Biochemist: Which surface of the transcription elongation factor GreA does this minibinder cover?

The target sequence is: MSEYVTKETFDKMREELQRMKGTDRPAASKAIGEAREKGDLKENAEYDSAKEAQGMLEARIKQLEGIIANSKIVDPATIDISKVAILTKATITNMATKKTVTYQIVSEKEADLKAGKISASSPIGKGLLGKAKGQIAEIQAPNGLMKFKVIDISI

The starting binder sequence is: MSKEELKKIQRDPLTFIVVAKNMGMSLEELEEMVENYFENLLKKIPSEQIKILKKVILEILPFIVINDEIEKLEEYLEEVVEIISQ

Predicted structure:
Amino acid sequence: MSEYVTKETFDKMREELQRMKGTDRPAASKAIGEAREKGDLKENAEYDSAKEAQGMLEARIKQLEGIIANSKIVDPATIDISKVAILTKATITNMATKKTVTYQIVSEKEADLKAGKISASSPIGKGLLGKAKGQIAEIQAPNGLMKFKVIDISI
Amino acid sequence: MSKEELKKIQRDPLTFIVVAKNMGMSLEELEEMVENYFENLLKKIPSEQIKILKKVILEILPFIVINDEIEKLEEYLEEVVEIISQ
């Protein structure tokens, strides 16, 4: 499934991949060579450990390559912030408690409640999508109707 | 029921609990939210695993809310799903 990311996030992933390929991969090869020079390969725990580390690194590289290949860049400057949409941050106020928080609306795969990212496919995300600044989102929760006023939309 | 299905089931109430708590809803409102979610779910899927998940969420929720540790709820629930899915 495609992951919508900012250019900044995409560039950070590419930089990490380049570090893994340009620094970590040669270091893993060197560690194997140094372990091989120390003796009998059949009983060389250092060699076995180095090979295992190389395999783990290659798996991480392949994983990151896959993430990058499935990522789609959204340019923040082109995002229409007149209404809540994917990758926008919605600053919302609970009409009952007057508490205000900000959540970024993201794909389900990128949802991270600790980082303030909620899924566009969640009931709360669906209720916020398409709302303009000043509008009230009415979200059906299991215990009743929640009313959140959108007081700001940003990137 | 599968581990993937249990993970999906806990995700919905987790999002409501976290957002509602951060938006200033009371512990009583959060508990009612959990009760109603699982009541409706159990009508469709009468499962002992779902009953256990409901019970665990209701038991830990007051402690997490009182200690303002709502961010730890996700980690704890992932452990519970691992245990009950075996």

Structural biologist: It covers a largely hydrophobic patch of strands and short helices, with the loops beside it. The binder's first helix lies against GreA's Tyr103, Leu113, Ile124 and Phe148, its second meets the loop at Pro142 and Asn143, and its fourth reaches Lys114. The binder has 86 residues, and every target residue we discuss is numbered above 90. All the structures and effects here come from computational prediction and scoring of the interface, not from measurement.

Biochemist: How does a candidate with Glu29Asn and Glu71Asp compare with the start?

Structural biologist: It scores below the starting design, which remains the current lead. Glu29, in the binder's second helix, makes a backbone hydrogen bond to the target's Asn143, while Glu71, in the fourth, rests against Lys114. Both side chains get shorter, but the candidate cannot be placed reliably, so its contacts offer no explanation.

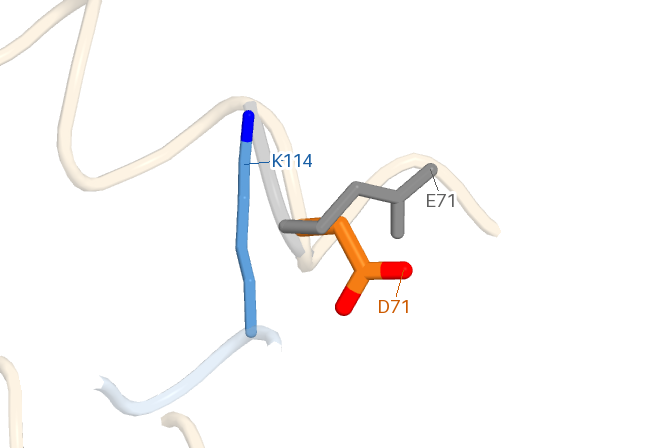
Glu71Asp is shown beside target Lys114, with the old side chain gray, the new one orange and the target's residues blue. Each close-up shows one of several predicted models, with close polar atoms joined by dashes; some don't hold up in repeat predictions, and the text doesn't count them.

Biochemist: And if Glu71Asp comes with Asn36Ala?

Structural biologist: That pair scores about level and is not adopted. Asp71 still reaches Lys114. Ala36 gives up asparagine's hydrogen bond to the Pro142 backbone but touches Pro142 and Asn143, while the binder's Glu29 and Glu32 lose contact with Asn143. These hydrogen bonds to the loop seem dispensable.

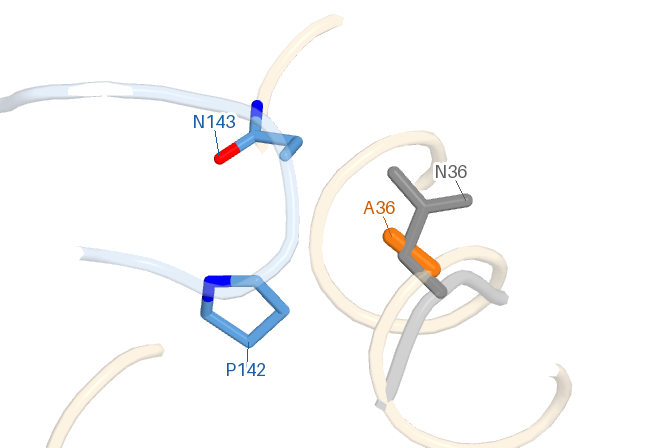
Asn36Ala is shown with target Pro142 and Asn143.

Biochemist: What about Val19Ser with Glu71Gln?

Structural biologist: They are predicted to be very damaging. Val19, on the first helix, nestles among the target's Tyr103, Ile124 and Phe148. A small polar serine would plausibly leave that greasy site underfilled. With no dependable model of the complex, though, I cannot separate that from removing Glu71's charge near Lys114.

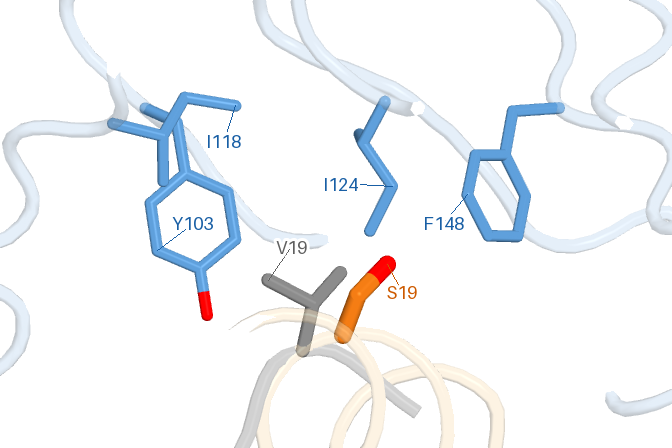
Val19Ser is laid onto the earlier design's pose among target Tyr103, Ile118, Ile124 and Phe148.

Biochemist: How do Leu14Pro and Glu29Gly fare?

Structural biologist: The candidate scores far below the current lead, and its position on GreA is uncertain. Leu14 normally leans on the target's Leu113, and Glu29 meets Asn143. Proline lacks the backbone amide hydrogen a helix uses, and glycine adds flexibility, so either mutation could unsettle its helix.

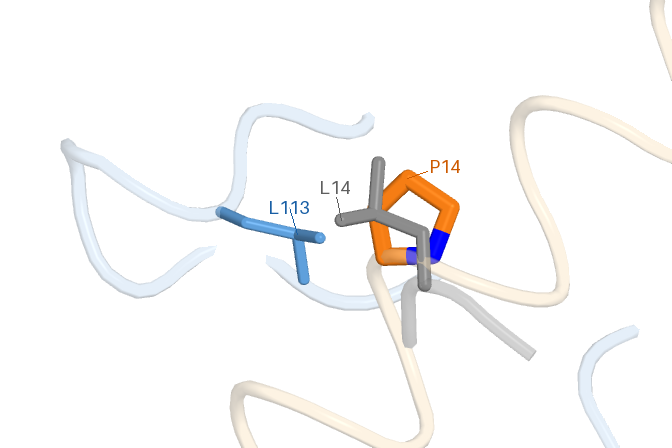
Leu14Pro is overlaid on the earlier design's pose beside target Leu113.

Biochemist: What happens with Phe16Met and Asn36Met?

Structural biologist: They are predicted to be tolerated, with no real gain, so the current lead stands. Phe16, on the first helix, spreads over the target's Pro123, Ile124, Ala141, Pro142 and Met146, and methionine keeps all but Pro142. Met36 loses the hydrogen bond but lies against Pro142 and Asn143, and the binder's Thr15 picks up Leu113. A flexible hydrophobic chain can apparently stand in for the ring.

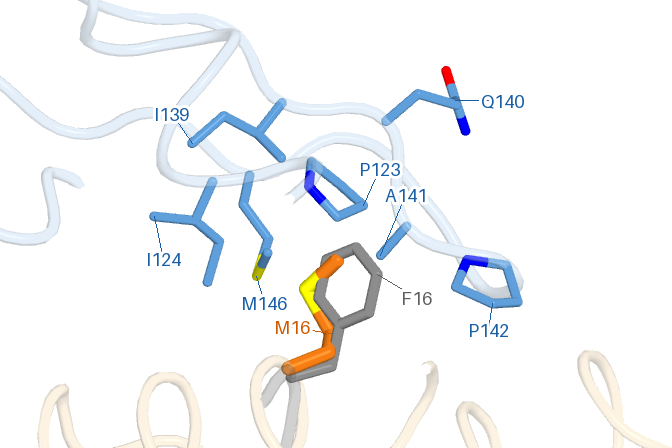
Phe16Met is shown with target residues including Pro123, Ile124, Ala141, Pro142 and Met146.

Biochemist: And Glu29Ile together with Tyr37Lys?

Structural biologist: That combination scores far below the current lead. Both original residues face the target loop, Glu29 at Asn143 and Tyr37 at Pro142. Lysine puts a charge where a ring meets a nonpolar proline, which may be unfavorable, but no trustworthy arrangement emerges and either mutation could be responsible.

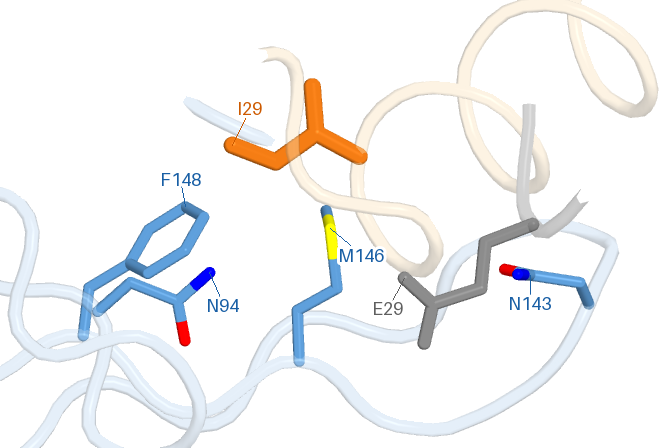
Glu29Ile is laid onto the earlier design's pose near target Asn94, Asn143, Met146 and Phe148.

Biochemist: What do Val19Phe and Met23Lys do?

Structural biologist: The prediction is that they are severely damaging. Met23, a helical turn beyond Val19, fits against the target's Ile92, Thr93, Asn94, Val101 and Phe148, with backbone hydrogen bonds to Asn94 and Thr97. Lysine would bring a charge into that partly hydrophobic site, and phenylalanine may crowd valine's place beside Ile124. Both ideas are inferences, since the candidate has no clear placement.

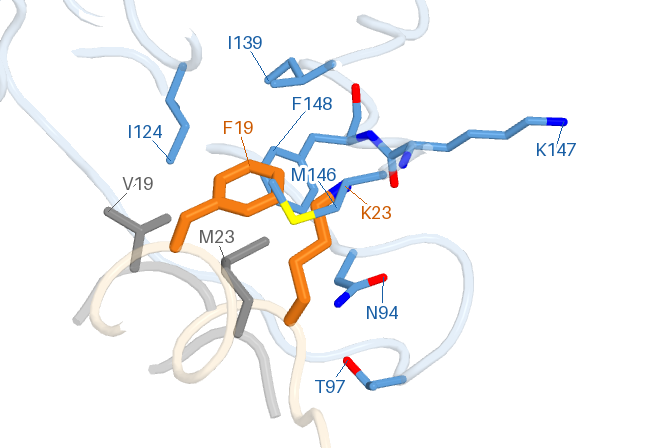
Met23Lys and Val19Phe are overlaid on the earlier design's pose, with target residues including Asn94, Thr97, Ile124 and Phe148.

Biochemist: How about methionines, Val19Met and Glu29Met?

Structural biologist: This candidate also scores far below the current lead, and its contacts cannot be read with confidence. Methionine keeps position 19 hydrophobic, so its length may be a poor match for the space by Tyr103 and Phe148. The mutation near Asn143 could contribute too.

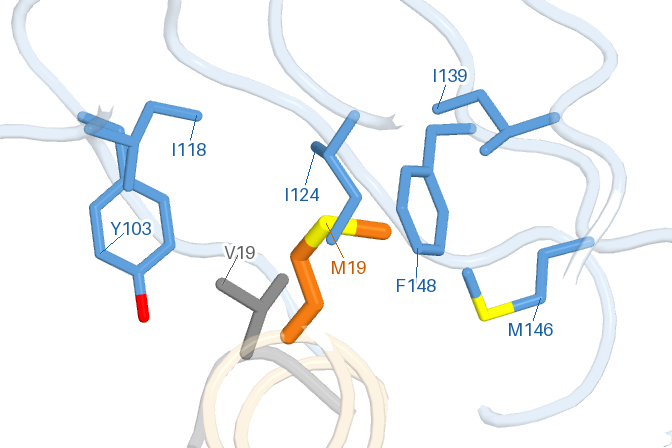
Val19Met is laid onto the earlier design's pose amid target residues including Tyr103, Ile124, Met146 and Phe148.

Biochemist: What is the result for Val19Leu with Tyr37Trp?

Structural biologist: Together they are predicted to be highly damaging, leaving no reliable bound arrangement. Each keeps its general chemistry but grows, leucine at the site by Ile124 and tryptophan where tyrosine meets Pro142. Extra bulk at either place is a plausible cause.

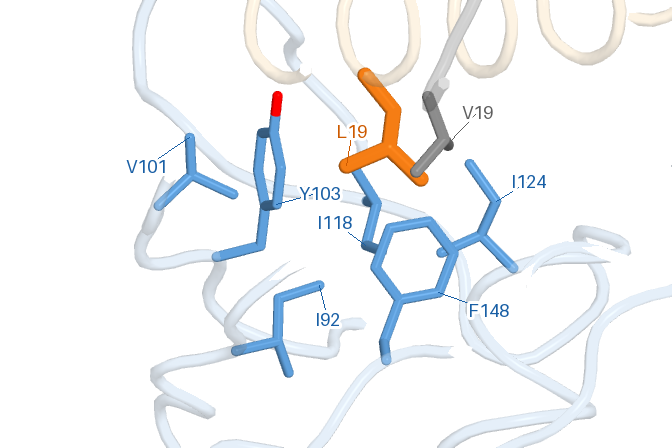
Val19Leu is shown with target Ile92, Val101, Tyr103, Ile118, Ile124 and Phe148.

Biochemist: And Met33Pro with Glu71Asp?

Structural biologist: The pair scores far below the current lead, with its docking unresolved. Met33 presses on the target's Pro142 and Asn143 from the middle of the second helix, which proline could distort. I suspect that mutation more, because Glu71Asp is tolerated alongside Asn36Ala.

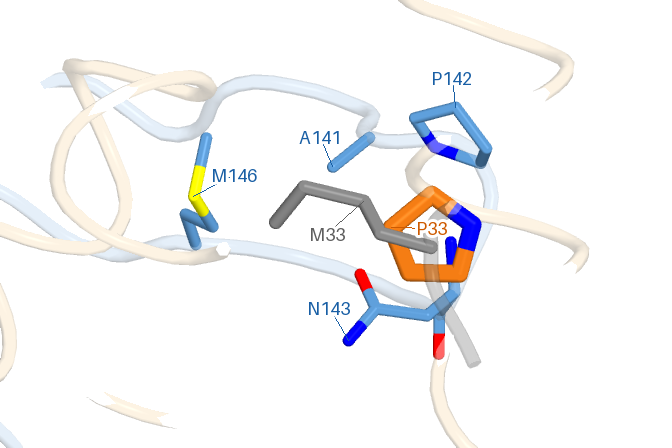
Met33Pro is overlaid on the earlier design's pose beside target Ala141, Pro142, Asn143 and Met146.

Biochemist: Where do Arg11Gln and Val19Gln land?

Structural biologist: They score far below the current lead, again without a credible placement. Arg11, on the first helix, only grazes the target's Glu108, whereas Gln19 would put a polar amide among hydrophobic side chains. Serine, phenylalanine, methionine, leucine and glutamine at 19 all accompany large losses. That suggests the site suits valine's compact, branched shape, although each comes with a second mutation.

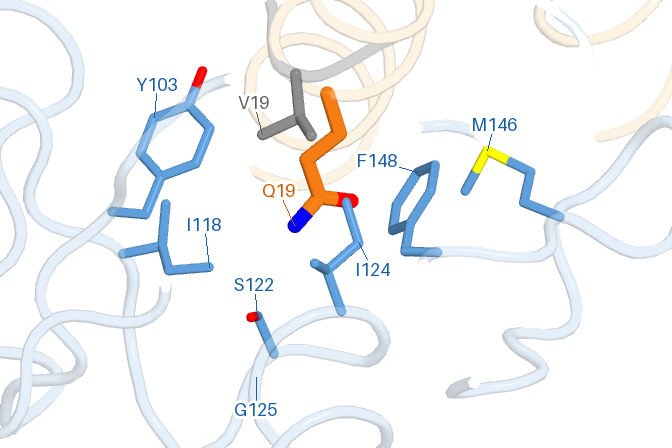
Val19Gln is laid onto the earlier design's pose, with target residues including Tyr103, Ile118, Ile124 and Phe148.

Biochemist: What about Asn36Tyr with Tyr37Leu?

Structural biologist: This candidate scores far above the starting design and becomes the current lead. Tyr36 gives up the hydrogen bond to Pro142 and lies against both Pro142 and Asn143, while Leu37 keeps the Pro142 contact. Elsewhere, the binder's Phe16 reaches Gln140, Ile70 touches Lys114, and Glu71 forms a salt bridge with that lysine. The new shapes at the loop may let the whole binder settle better, but the credit belongs to the pair.

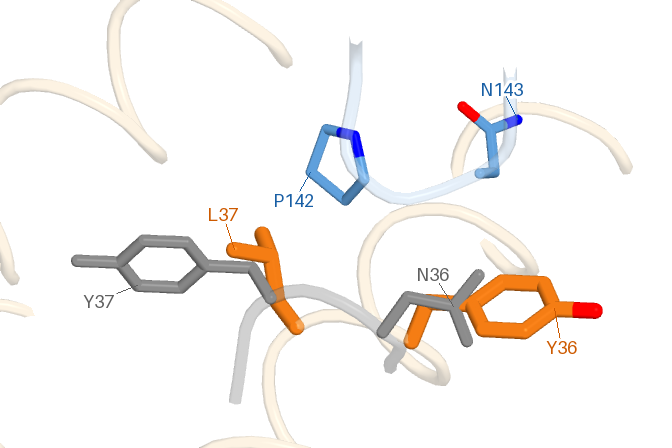
Asn36Tyr and Tyr37Leu are shown against target Pro142 and Asn143.

Biochemist: On that background, what do Met33Leu and Tyr36Ala do?

Structural biologist: They are predicted to be tolerated, scoring about the same, and are not carried forward. Leu33 keeps Asn143 and trades Pro142 for Met146, while Ala36 still touches Pro142 and Asn143. Phe16 loses Gln140 and Pro142, and Glu29 loses its hydrogen bond. The ring at 36 thus seems unnecessary here, hinting that Leu37 matters more in the preceding gain, though Met33Leu could be compensating.

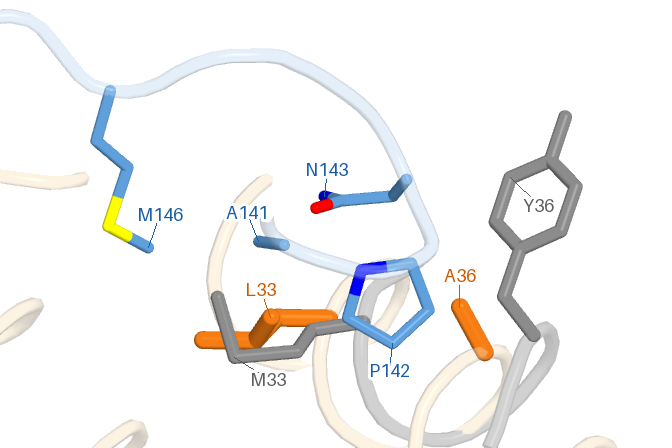
Met33Leu and Tyr36Ala are shown with target Ala141, Pro142, Asn143 and Met146.

Biochemist: How do Pro13Ala and Asn22Asp fare?

Structural biologist: They are predicted to be advantageous, and both join the current lead. Asp22 keeps asparagine's hydrogen bond to the target's Tyr103 and now also rests against it; a carboxylate is a good acceptor for a tyrosine hydroxyl. Position 13 has no consistent target contact before or after, but replacing proline may relax the first helix. On that helix, Lys8 now touches the target's Ser121 and hydrogen bonds to its backbone. Either mutation could be behind the gain.

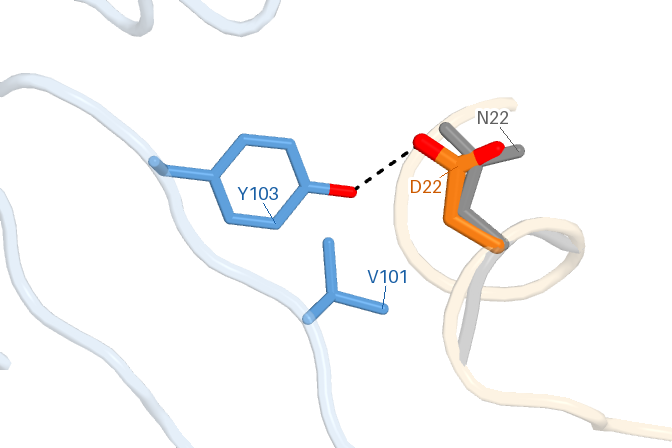
Asn22Asp is shown beside target Val101 and Tyr103.

Biochemist: What happens with Thr15Val and Ala20Asn?

Structural biologist: That candidate scores far below the current lead. Val15 touches the target's Leu113 just as threonine does. Ala20 only brushes Met146, and Asn20 brushes Asn94 as well. Along the same helix, Met23 gains Lys99, but packing is lost between Lys8 and Ser121, Arg11 and Glu108, and Phe16 and Gln140. The helix may shift, though the contacts at the mutated positions hardly explain so large a drop.

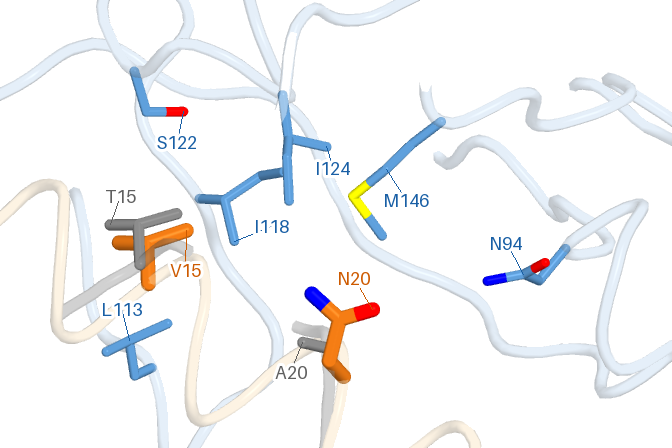
Thr15Val and Ala20Asn are shown with target residues including Asn94, Leu113, Ser122 and Met146.

Biochemist: And Thr15Val paired with Val56Ala?

Structural biologist: These mutations are predicted to be strongly damaging, and the complex is too uncertain to say whether the Leu113 contact survives. Val56, in the third helix, has no regular contact with GreA, so alanine might act through the binder's own fold. Thr15Val features in both large losses, suggesting that threonine's hydroxyl matters, but it is never changed alone.

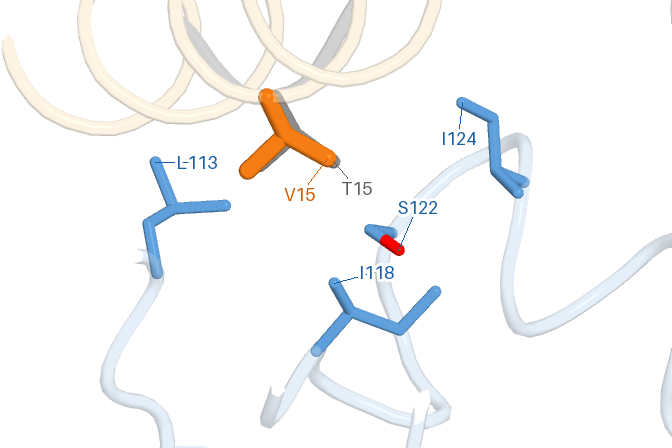
Thr15Val is shown with target Leu113, Ile118, Ser122 and Ile124.

Biochemist: Which design is best overall?

Structural biologist: The one carrying Pro13Ala, Asn22Asp, Asn36Tyr and Tyr37Leu. It scores far above the start, and its interface is predicted with confidence.

Its sequence is: MSKEELKKIQRDALTFIVVAKDMGMSLEELEEMVEYLFENLLKKIPSEQIKILKKVILEILPFIVINDEIEKLEEYLEEVVEIISQ

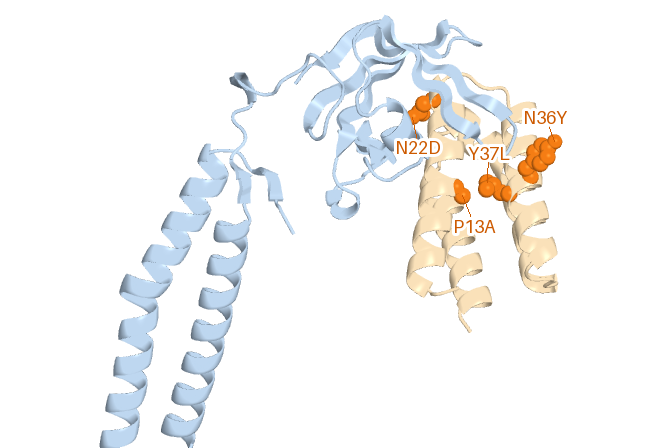
The whole final complex is shown with the target pale blue, the binder pale orange and the side chains that differ from the start as orange spheres.

Biochemist: So what does GreA want from a binder?

Structural biologist: The predictions favor a closely fitted hydrophobic face on the first helix. That means valine at 19 against the target's Tyr103, Ile124 and Phe148, a large nonpolar residue such as phenylalanine or methionine at 16, methionine at 23, and Leu14 and Val18 on Leu113. Around that core, they favor threonine at 15, aspartate at 22 for Tyr103 together with alanine at 13, and polar partners at the rim: Lys8 for Ser121, Arg11 for Glu108 and Glu71 for Lys114.

On the second helix, they favor nonpolar packing against the Pro142 loop, with leucine at 37 and methionine or leucine at 33, while 36 accepts small or large side chains. With the caution that every mutation comes in a pair, they argue against resizing Val19 or making it polar, valine at 15, lysine at 23, lysine or tryptophan at 37, replacing Glu29, and introducing proline into the contacting helices.